Substitutions in an antibody Fv against thiamine phosphate synthase

The target is thiamine phosphate synthase from Alcaligenaceae, possibly a single domain of it: PAAWWREADGVHLRAADAAKLTARPELPAGALVGVSAHDNAQIIHARDLNADFAVLGPVLETPSHPGAPTLGWEGFVQGIHDAGIPVFALGGQSTQTVSQALRHGAHGIAGIRGVL

The starting binder, with its heavy (H:) and light (L:) chains each numbered sequentially, is: VH: DVQLQESGPSLVKPSQTLSLTCSVTGDSITRGYWSWIRKFPGNRLEYMGYVNASGRTFYNPSLKSRISITRDTSKNQYYLDLNSVTTEDTATYYCANGFGDYWGQGTLVTVSA VL: DIVLTQSPATLSVTPGNSVSLSCRASQSISESLHWYQQKSHESPRLLIKYASTLESGIPSRFRGRGRGTRFRLSINSVETEDFGMYFCQQSFSLPYTFGGGTKLEIK

A model of the two together, with the target as the first chain:
């Protein structure tokens, strides 16, 4: 997700936008902050911004980006080391991968066009 | 501008504890995470660990339990303690913001009898 | 730990010529590779973040590229101020690790 939530009481930051911040953005009470991340350093930064969760990917290959490098599940596990916040797996996720995601330490899965 | 400056002894005897201070100006150590990195003779760099905004730490497993990173937010300083040093700990020690966005000037610490 | 192997160990060049430095990772690190310059008696200076993003204030003659396990730093028309050590570093997985460095020296 490159955009932030407008209808879901919060904001979702792309990795590049999160990198510009040194603190949690000021938002109405109860608003959530989510952060997209692609490696461990970005996950650690998300925690330091006091984000409520992060989305780490792409974990598996997707039809829309064939041949693009992915983390794989080993890379996902390495990426969430010392995360300290819930991290959702993104990229190639479906109802067939959710158990796999949970076994590798994900809090759940995420999708680009909705949760599968 | 963020500036980092290391201070501490330049000579430490084997088996003692190496203790260094990083003084930070231009930003608060309660934001982001703050690292120690060392460079050995022969140009090998090693990421030692960090302390983050909430005071949580990460330590490189290669240092086992010899390392401790602490901070004093009222002085805007953070610290490195490395226990039971040997001559193999001789290195230039750097403090740094994040994984290496900004670095201090470095301080050479020699471990020698 | 992810091992980064830099080559060559030393690169001699006449100012005005172009060079390319290599960094190879022991596993895919996607684009999580950063380049530093360190001149004698100075601290490391971040040149490029995430394979190809040039840091503010770094001359445009520096260019990074790569993905996965193979990365390169190019310097177009090397200037005398460019001589020194160059290190790569990965931020993909803790502990973050560095390459062994490439020394860029005058031919």
């Amino acid at each position: 997700p490159a955009a932030w939530w407008r209808e879901a009481d919060g904001v979702h930051l792309r990795a590049a936008d999160a990198a510009k911040l040194t603190a949690r953005p000021e938002l109405p009470a109860g608003a959530l902050v989510g952060v997209s991340a692609h490696d461990n350093a970005q996950i650690i930064h998300a925690r330091d911004l006091n984000a409520d969760f992060a989305v780490l990917g792409p974990v598996l290959e997707t039809p829309s980006h064939p041949g693009a490098p992915t983390l794989g599940w080993e890379g996902f596990v390495q990426g969430i080391h010392d995360a300290g916040i819930p991290v959702f797996a993104l990229g190639g996720q479906s109802t067939q991968t959710v158990s796999q995601a949970l076994r590798h330490g994900a809090h759940g899965i995420a999708g680009i066009r909705g949760v599968l | 501008d963020v500036q980092l400056q290391e201070s501490g002894p330049s000579l430490v005897k084997p088996s003692q504890t190496l203790s260094l201070t990083c003084s930070v100006t231009g930003d608060s150590i309660t934001r982001g995470y703050w690292s120690w990195i060392r460079k050995f003779p022969g140009n090998r760099l090693e990421y030692m660990g960090y302390v983050n905004a909430s005071g949580r730490t990460f330590y490189n497993p290669s240092l086992k339990s010899r390392i401790s990173i602490t901070r004093d937010t009222s002085k805007n300083q953070y610290y490195l303690d490395l226990n039971s040093v040997t001559t193999e700990d001789t290195a230039t020690y750097y403090c740094a913001n994040g994984f290496g966005d900004y670095w201090g000037q470095g301080t050479l610490v020699t471990v020698s009898a | 730990d992810i091992v980064l192997t830099q080559s060559p160990a030393t690169l001699s060049v006449t100012p005005g010529n172009s060079v390319s430095l290599s960094c190879r990772a022991s596993q895919s690190i996607s684009e999580s590779l950063h380049w530093y310059q360190q001149k004698s008696h100075e601290s490391p200076r971040l040149l490029i973040k995430y394979a190809s993003t040039l840091e503010s204030g770094i001359p445009s003659r520096f260019r990074g590229r790569g993905r996965g396990t193979r990365f390169r730093l190019s310097i177009n028309s090397v200037e005398t101020e460019d001589f020194g050590m160059y290190f790569c570093q990965q931020s993909f997985s803790l502990p973050y690790t560095f390459g062994g460095g490439t020394k860029l020296e005058i031919k």

All structures and binding effects described here are model predictions, not experimental findings.

1. The binder bearing H:R56M is predicted to underperform the incumbent, which for now is the starting design. In CDR-H2, H:R56 forms a salt bridge with target D82 and rests against it, though it also lies near the like-charged target R47. Methionine removes both the repulsion and the attraction, and the mutant cannot be placed on the target with confidence. Leaving D82 without this polar partner probably costs more than the relief is worth.

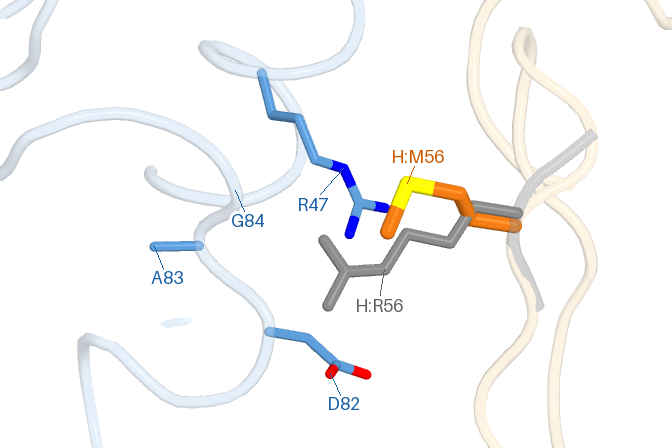
H:R56M near target R47 and D82, with the old side chain in gray, the new one in orange and target residues in blue. In every panel, a dashed line is a polar contact in that particular model; a bond that most other predictions lack is treated as absent in the text.

2. The substitution L:F92N is predicted to make the Fv bind the target far worse. This CDR-L3 residue makes a backbone-to-backbone hydrogen bond with target N40 and lays its ring against target L71 and G75. With asparagine, no reliable complex emerges. A small amide could in principle keep the backbone bond, so the likelier loss is the broad nonpolar cover over that patch.

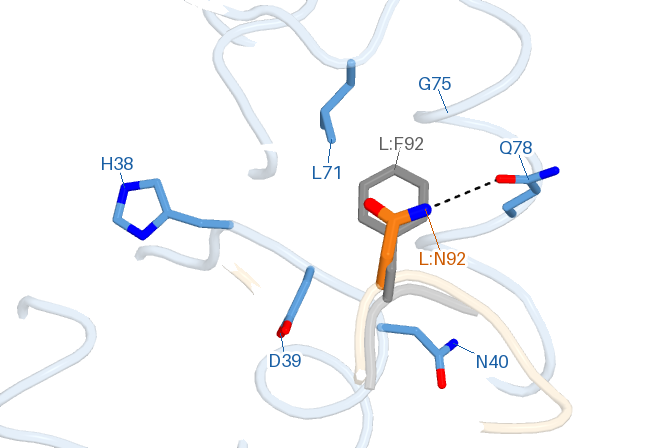
L:F92N with target N40, L71, G75 and Q78.

3. A double change is made to the binder: H:F58W/L:Y96F. The predicted outcome for binding is an improvement. In CDR-H2, H:F58 only grazes target H81 and D82, whereas the larger tryptophan lies against D82. In CDR-L3, L:F96 gives up the tyrosine's hydrogen bond to target N40 but still contacts N40 and A41. Elsewhere, the L:L94 backbone gains a hydrogen bond to N40, L:S93 gains one to the target Q78 backbone, and H:N52 meets target D48. This mutant alone cannot divide the credit between its substitutions. It becomes the incumbent.

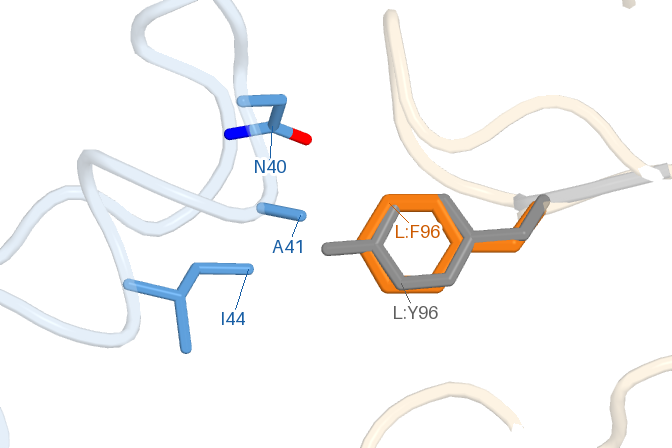
L:Y96F with target N40, A41 and I44.

4. The binder bearing L:S93M/L:L94V is predicted to fall far short of the incumbent. In CDR-L3, L:S93 hydrogen-bonds to target H81 and the Q78 backbone. L:L94 nestles against target N40, I44 and H81, and its backbone bonds to N40 and H81. The mutant has no dependable pose. Methionine lacks serine's hydroxyl and valine has less reach than leucine, so either or both could be responsible.

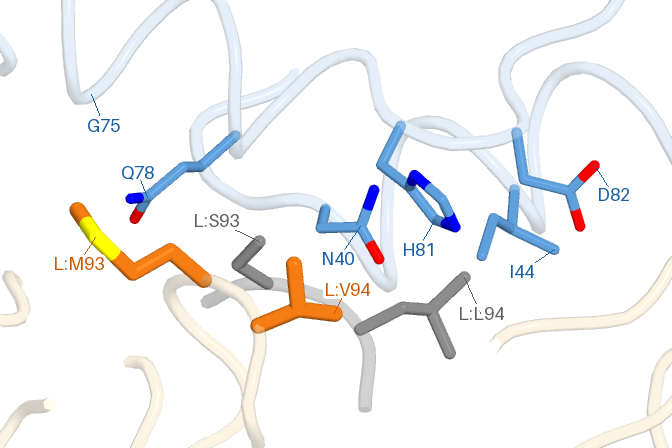
L:S93M/L:L94V with target N40, I44, Q78 and H81.

5. Modelling indicates that H:W58Q/L:Y50H makes the Fv bind much more weakly. The incumbent sets H:W58 against target D82, while L:Y50 in CDR-L2 hydrogen-bonds to target D39 and leans on D39 and Q42. The mutant's position on the target is uncertain. Glutamine offers no ring, and histidine may be too short to stand in for the tyrosine hydroxyl, but the two effects cannot be separated.

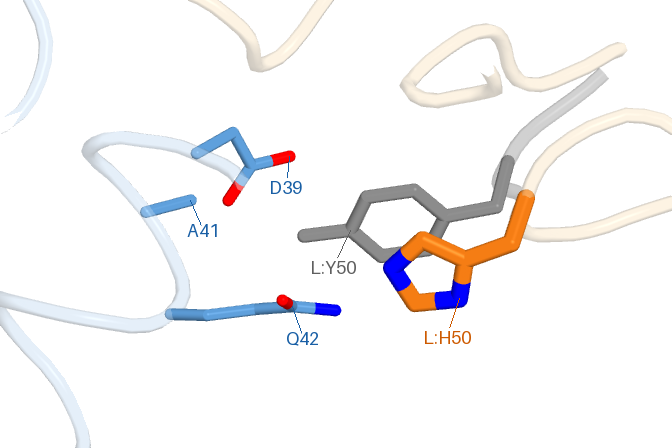
L:Y50H with target D39, A41 and Q42.

6. The binder receives H:N52Y, and the computed outcome is a steep decline in binding. H:N52, in CDR-H2, touches target D48 and hydrogen-bonds to it. Tyrosine can also donate a hydrogen bond, but from the far end of a bulky ring, and no trustworthy pose is found. The space beside D48 may suit only a compact side chain.

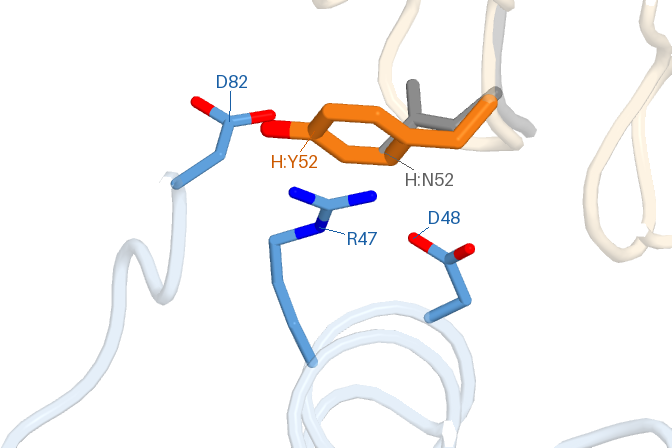
H:N52Y, laid onto the earlier design's pose, with target R47, D48 and D82.

7. The binder bearing L:F96I is expected to perform far worse than the incumbent. The L:F96 ring sits against target N40 and A41, and with isoleucine the model settles on no convincing arrangement. Both side chains are hydrophobic, which suggests that shape matters: a shorter, branched group cannot reproduce a flat ring.

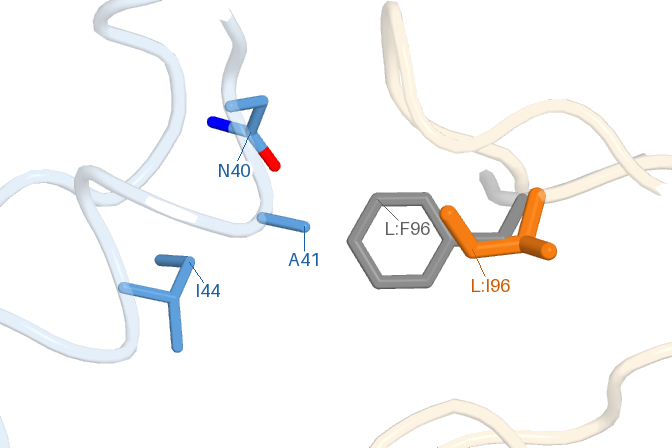
L:F96I with target N40, A41 and I44.

8. H:N52H is predicted to make the Fv bind the target far worse. Histidine is closer than tyrosine to the size of the asparagine that bonds to target D48, yet again the complex cannot be modelled reliably. Both rings fare badly here, consistent with a need for asparagine's small size or particular hydrogen-bond geometry.

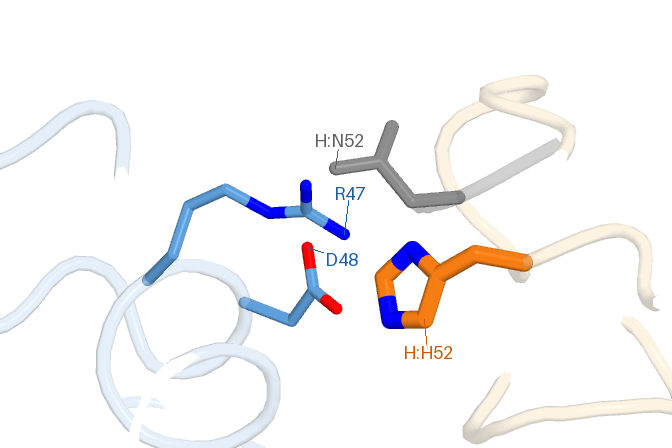
H:N52H with target R47 and D48.

9. A change is made to the binder: H:R56H. The predicted outcome is better binding. Arginine pairs with target D82 at the price of approaching target R47, while histidine hydrogen-bonds to both and rests against both. Largely neutral and able to donate and accept, it plausibly avoids the repulsion while supplying the polar contacts that methionine cannot. The surroundings adjust: the H:G32 and H:A53 backbones now bond to target D48, H:N52 lets go of D48, and H:Y50 loses a hydrogen bond to R47. This mutant is the new incumbent.

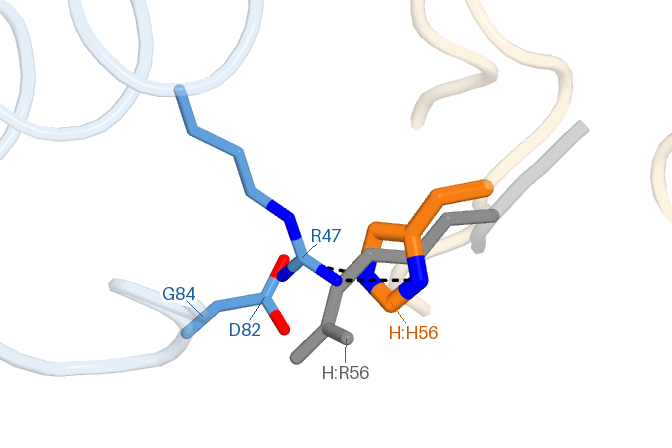
H:R56H with target R47 and D82.

10. The binder bearing L:S30N is predicted to outperform the incumbent. In CDR-L1, L:S30 has no lasting contact with the target, and the slightly longer asparagine just brushes the target loop of P69, T70 and L71. Such faint contact does not really explain the gain. The substitution is carried forward.

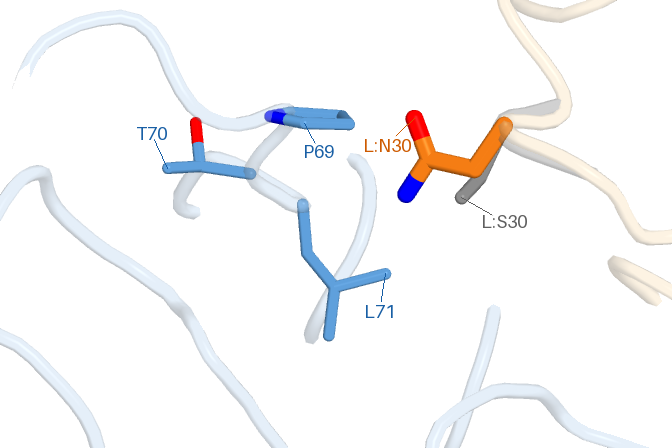
L:S30N with target P69, T70 and L71.

11. L:Q27L makes the Fv bind less well in the model. The glutamine, in CDR-L1, hydrogen-bonds to target Q78, whereas leucine has no polar group and finds no persistent contact. L:S93 picks up a hydrogen bond to Q78, but this apparently does not make up for the lost pairing of amides.

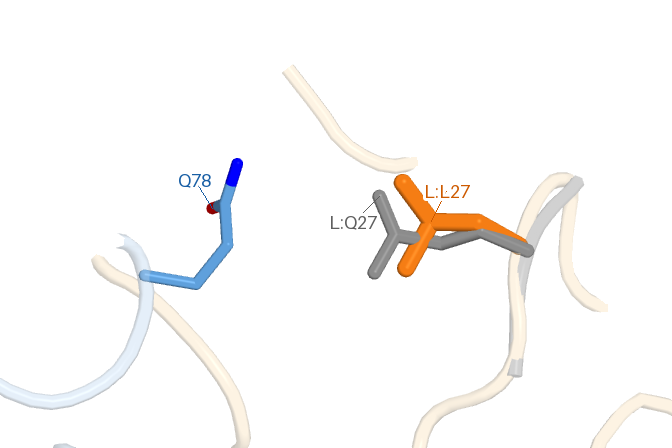
L:Q27L with target Q78.

12. The binder receives L:F92I, and the predicted outcome is a large drop in binding. Isoleucine keeps the backbone bond to target N40 but lies against target D39, abandoning the ring's contacts with target L71, G75 and Q78. L:S91 and L:F96 gain contacts with N40, yet L:S93 loses its bond to the Q78 backbone and L:L94 loses its hold on target H81. Taken with the asparagine mutant, this suggests that the ring both covers its own patch and helps seat its CDR-L3 neighbours.

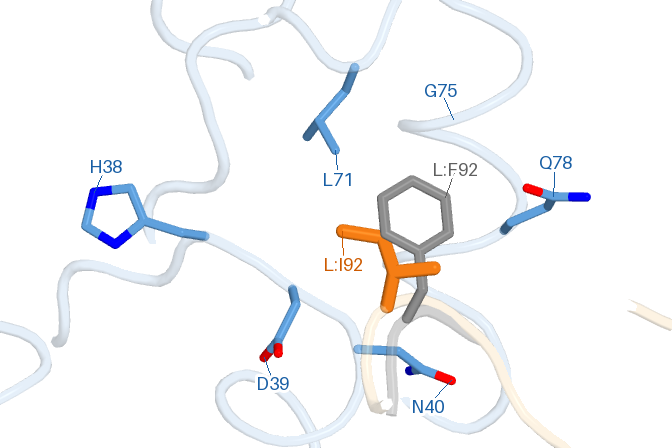
L:F92I with target D39, N40, L71, G75 and Q78.

13. The binder bearing H:Y33P is predicted to perform much like the incumbent. In CDR-H1, the tyrosine rests on target I44, while proline touches target D48 instead. H:F99 of CDR-H3 now reaches I44, and L:F96 adds contact with target N40, which may offset the missing ring. With no clear gain, the incumbent keeps its tyrosine.

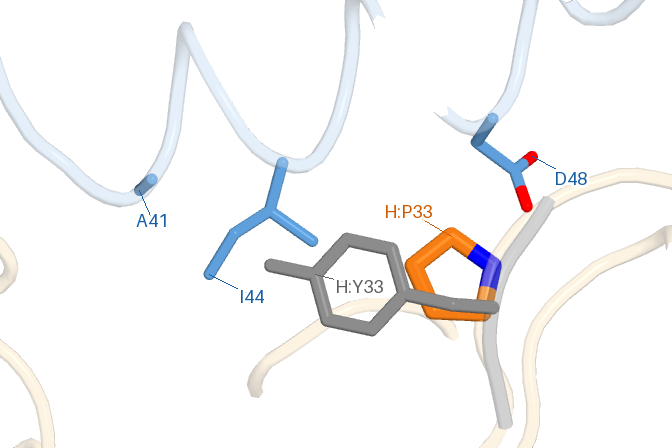
H:Y33P with target A41, I44 and D48.

14. L:F96I, now tested alongside H:H56 and L:N30, is predicted to make the Fv bind far worse. In this incumbent the ring contacts target A41 and I44, and isoleucine once more leaves the pose in doubt. Gains elsewhere do not seem to relax the need for the ring's shape.

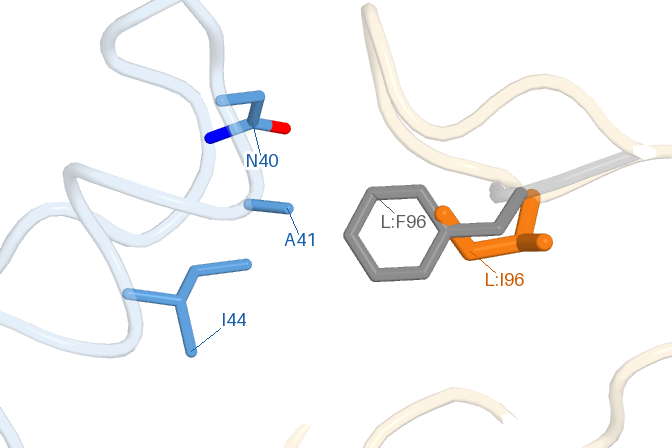
L:F96I, laid onto the earlier design's pose, with target N40, A41 and I44.

15. A change is made to the binder: L:S93P. The computed outcome for binding is a severe decline. Serine lies against target Q78 and bonds to its backbone and to target H81. Proline has neither a hydroxyl nor a backbone NH, and it constrains the loop. The Fv shifts on the target, leaving the proline only glancing off target L32. Distant contacts go too: H:G32 with target D48, H:H56 with target R47 and H:F99 with target A41. The serine therefore seems to help set the whole orientation.

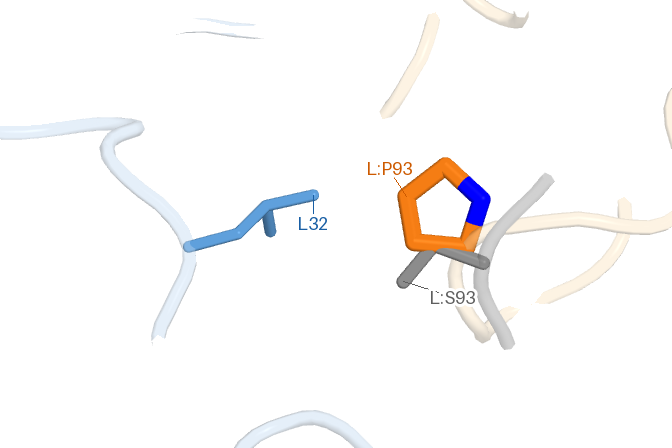
L:S93P with target L32, the old binder laid onto the new pose.

16. The binder bearing L:F96Y, a return to the starting residue, is predicted to underperform the incumbent by a wide margin. Tyrosine regains its hydrogen bond to target N40 and contacts N40 and A41, but no longer I44. H:Y33 gains contact with target D48, while the H:G32 and H:A53 backbones lose their bonds to it and L:Y50 loses its bond to target Q42. One added hydrogen bond may thus draw the Fv away from a better overall fit. This isolates the benefit of phenylalanine, at least in this background.

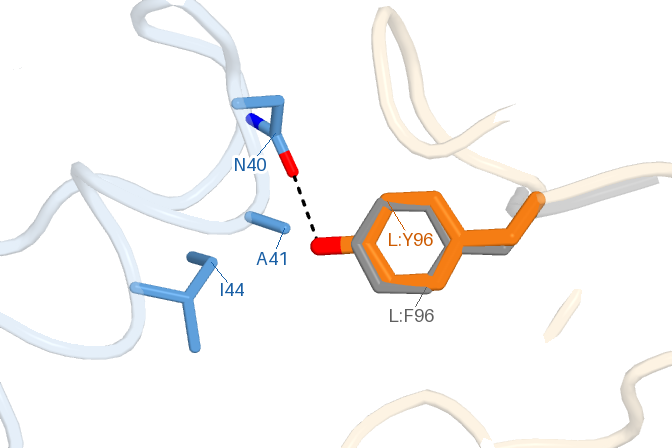
L:F96Y with target N40, A41 and I44.

The best design overall is mutant 10, which carries H:R56H/H:F58W/L:S30N/L:Y96F. It is predicted to bind far better than the starting design, with a confidently modelled interface: VH: DVQLQESGPSLVKPSQTLSLTCSVTGDSITRGYWSWIRKFPGNRLEYMGYVNASGHTWYNPSLKSRISITRDTSKNQYYLDLNSVTTEDTATYYCANGFGDYWGQGTLVTVSA VL: DIVLTQSPATLSVTPGNSVSLSCRASQSINESLHWYQQKSHESPRLLIKYASTLESGIPSRFRGRGRGTRFRLSINSVETEDFGMYFCQQSFSLPFTFGGGTKLEIK

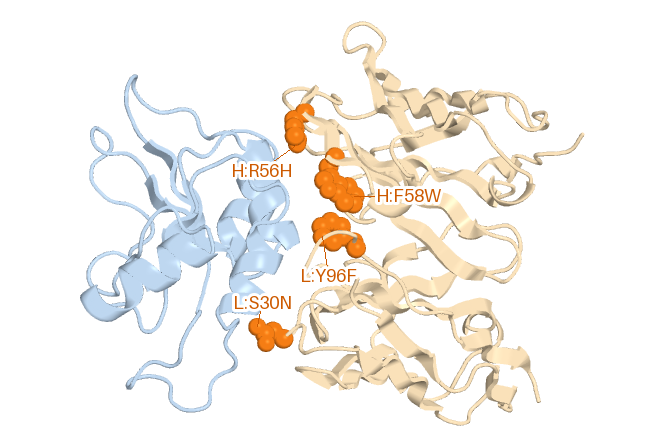
The whole final complex, with the target in pale blue, the binder in pale orange and the side chains that differ from the start as orange spheres.

The predictions favor a binder that grips the target from D39 to D48 and from Q78 to D82, with CDR-L3 linking the two stretches. They favor phenylalanine at L:92, over target L71, G75 and Q78, and at L:96, against target A41 and I44. They also favor polar partners for Q78 and H81: a small serine at L:93 and glutamine at L:27. Between the oppositely charged target R47 and D82, histidine at H:56 does better than arginine or methionine. Asparagine is preferred at H:52 and, for unclear reasons, at L:30.

H:W58, L:Y50 and L:L94 make close contacts and appear worth keeping, though none was changed alone. Target D39 also takes hydrogen bonds from L:S32 and L:S91, which were not varied. H:33 tolerates proline in place of its ring. The predictions argue against rings at H:52, isoleucine or asparagine at L:92, isoleucine or tyrosine at L:96, proline at L:93, and nonpolar replacements for the hydrogen-bonding side chains at H:56 and L:27.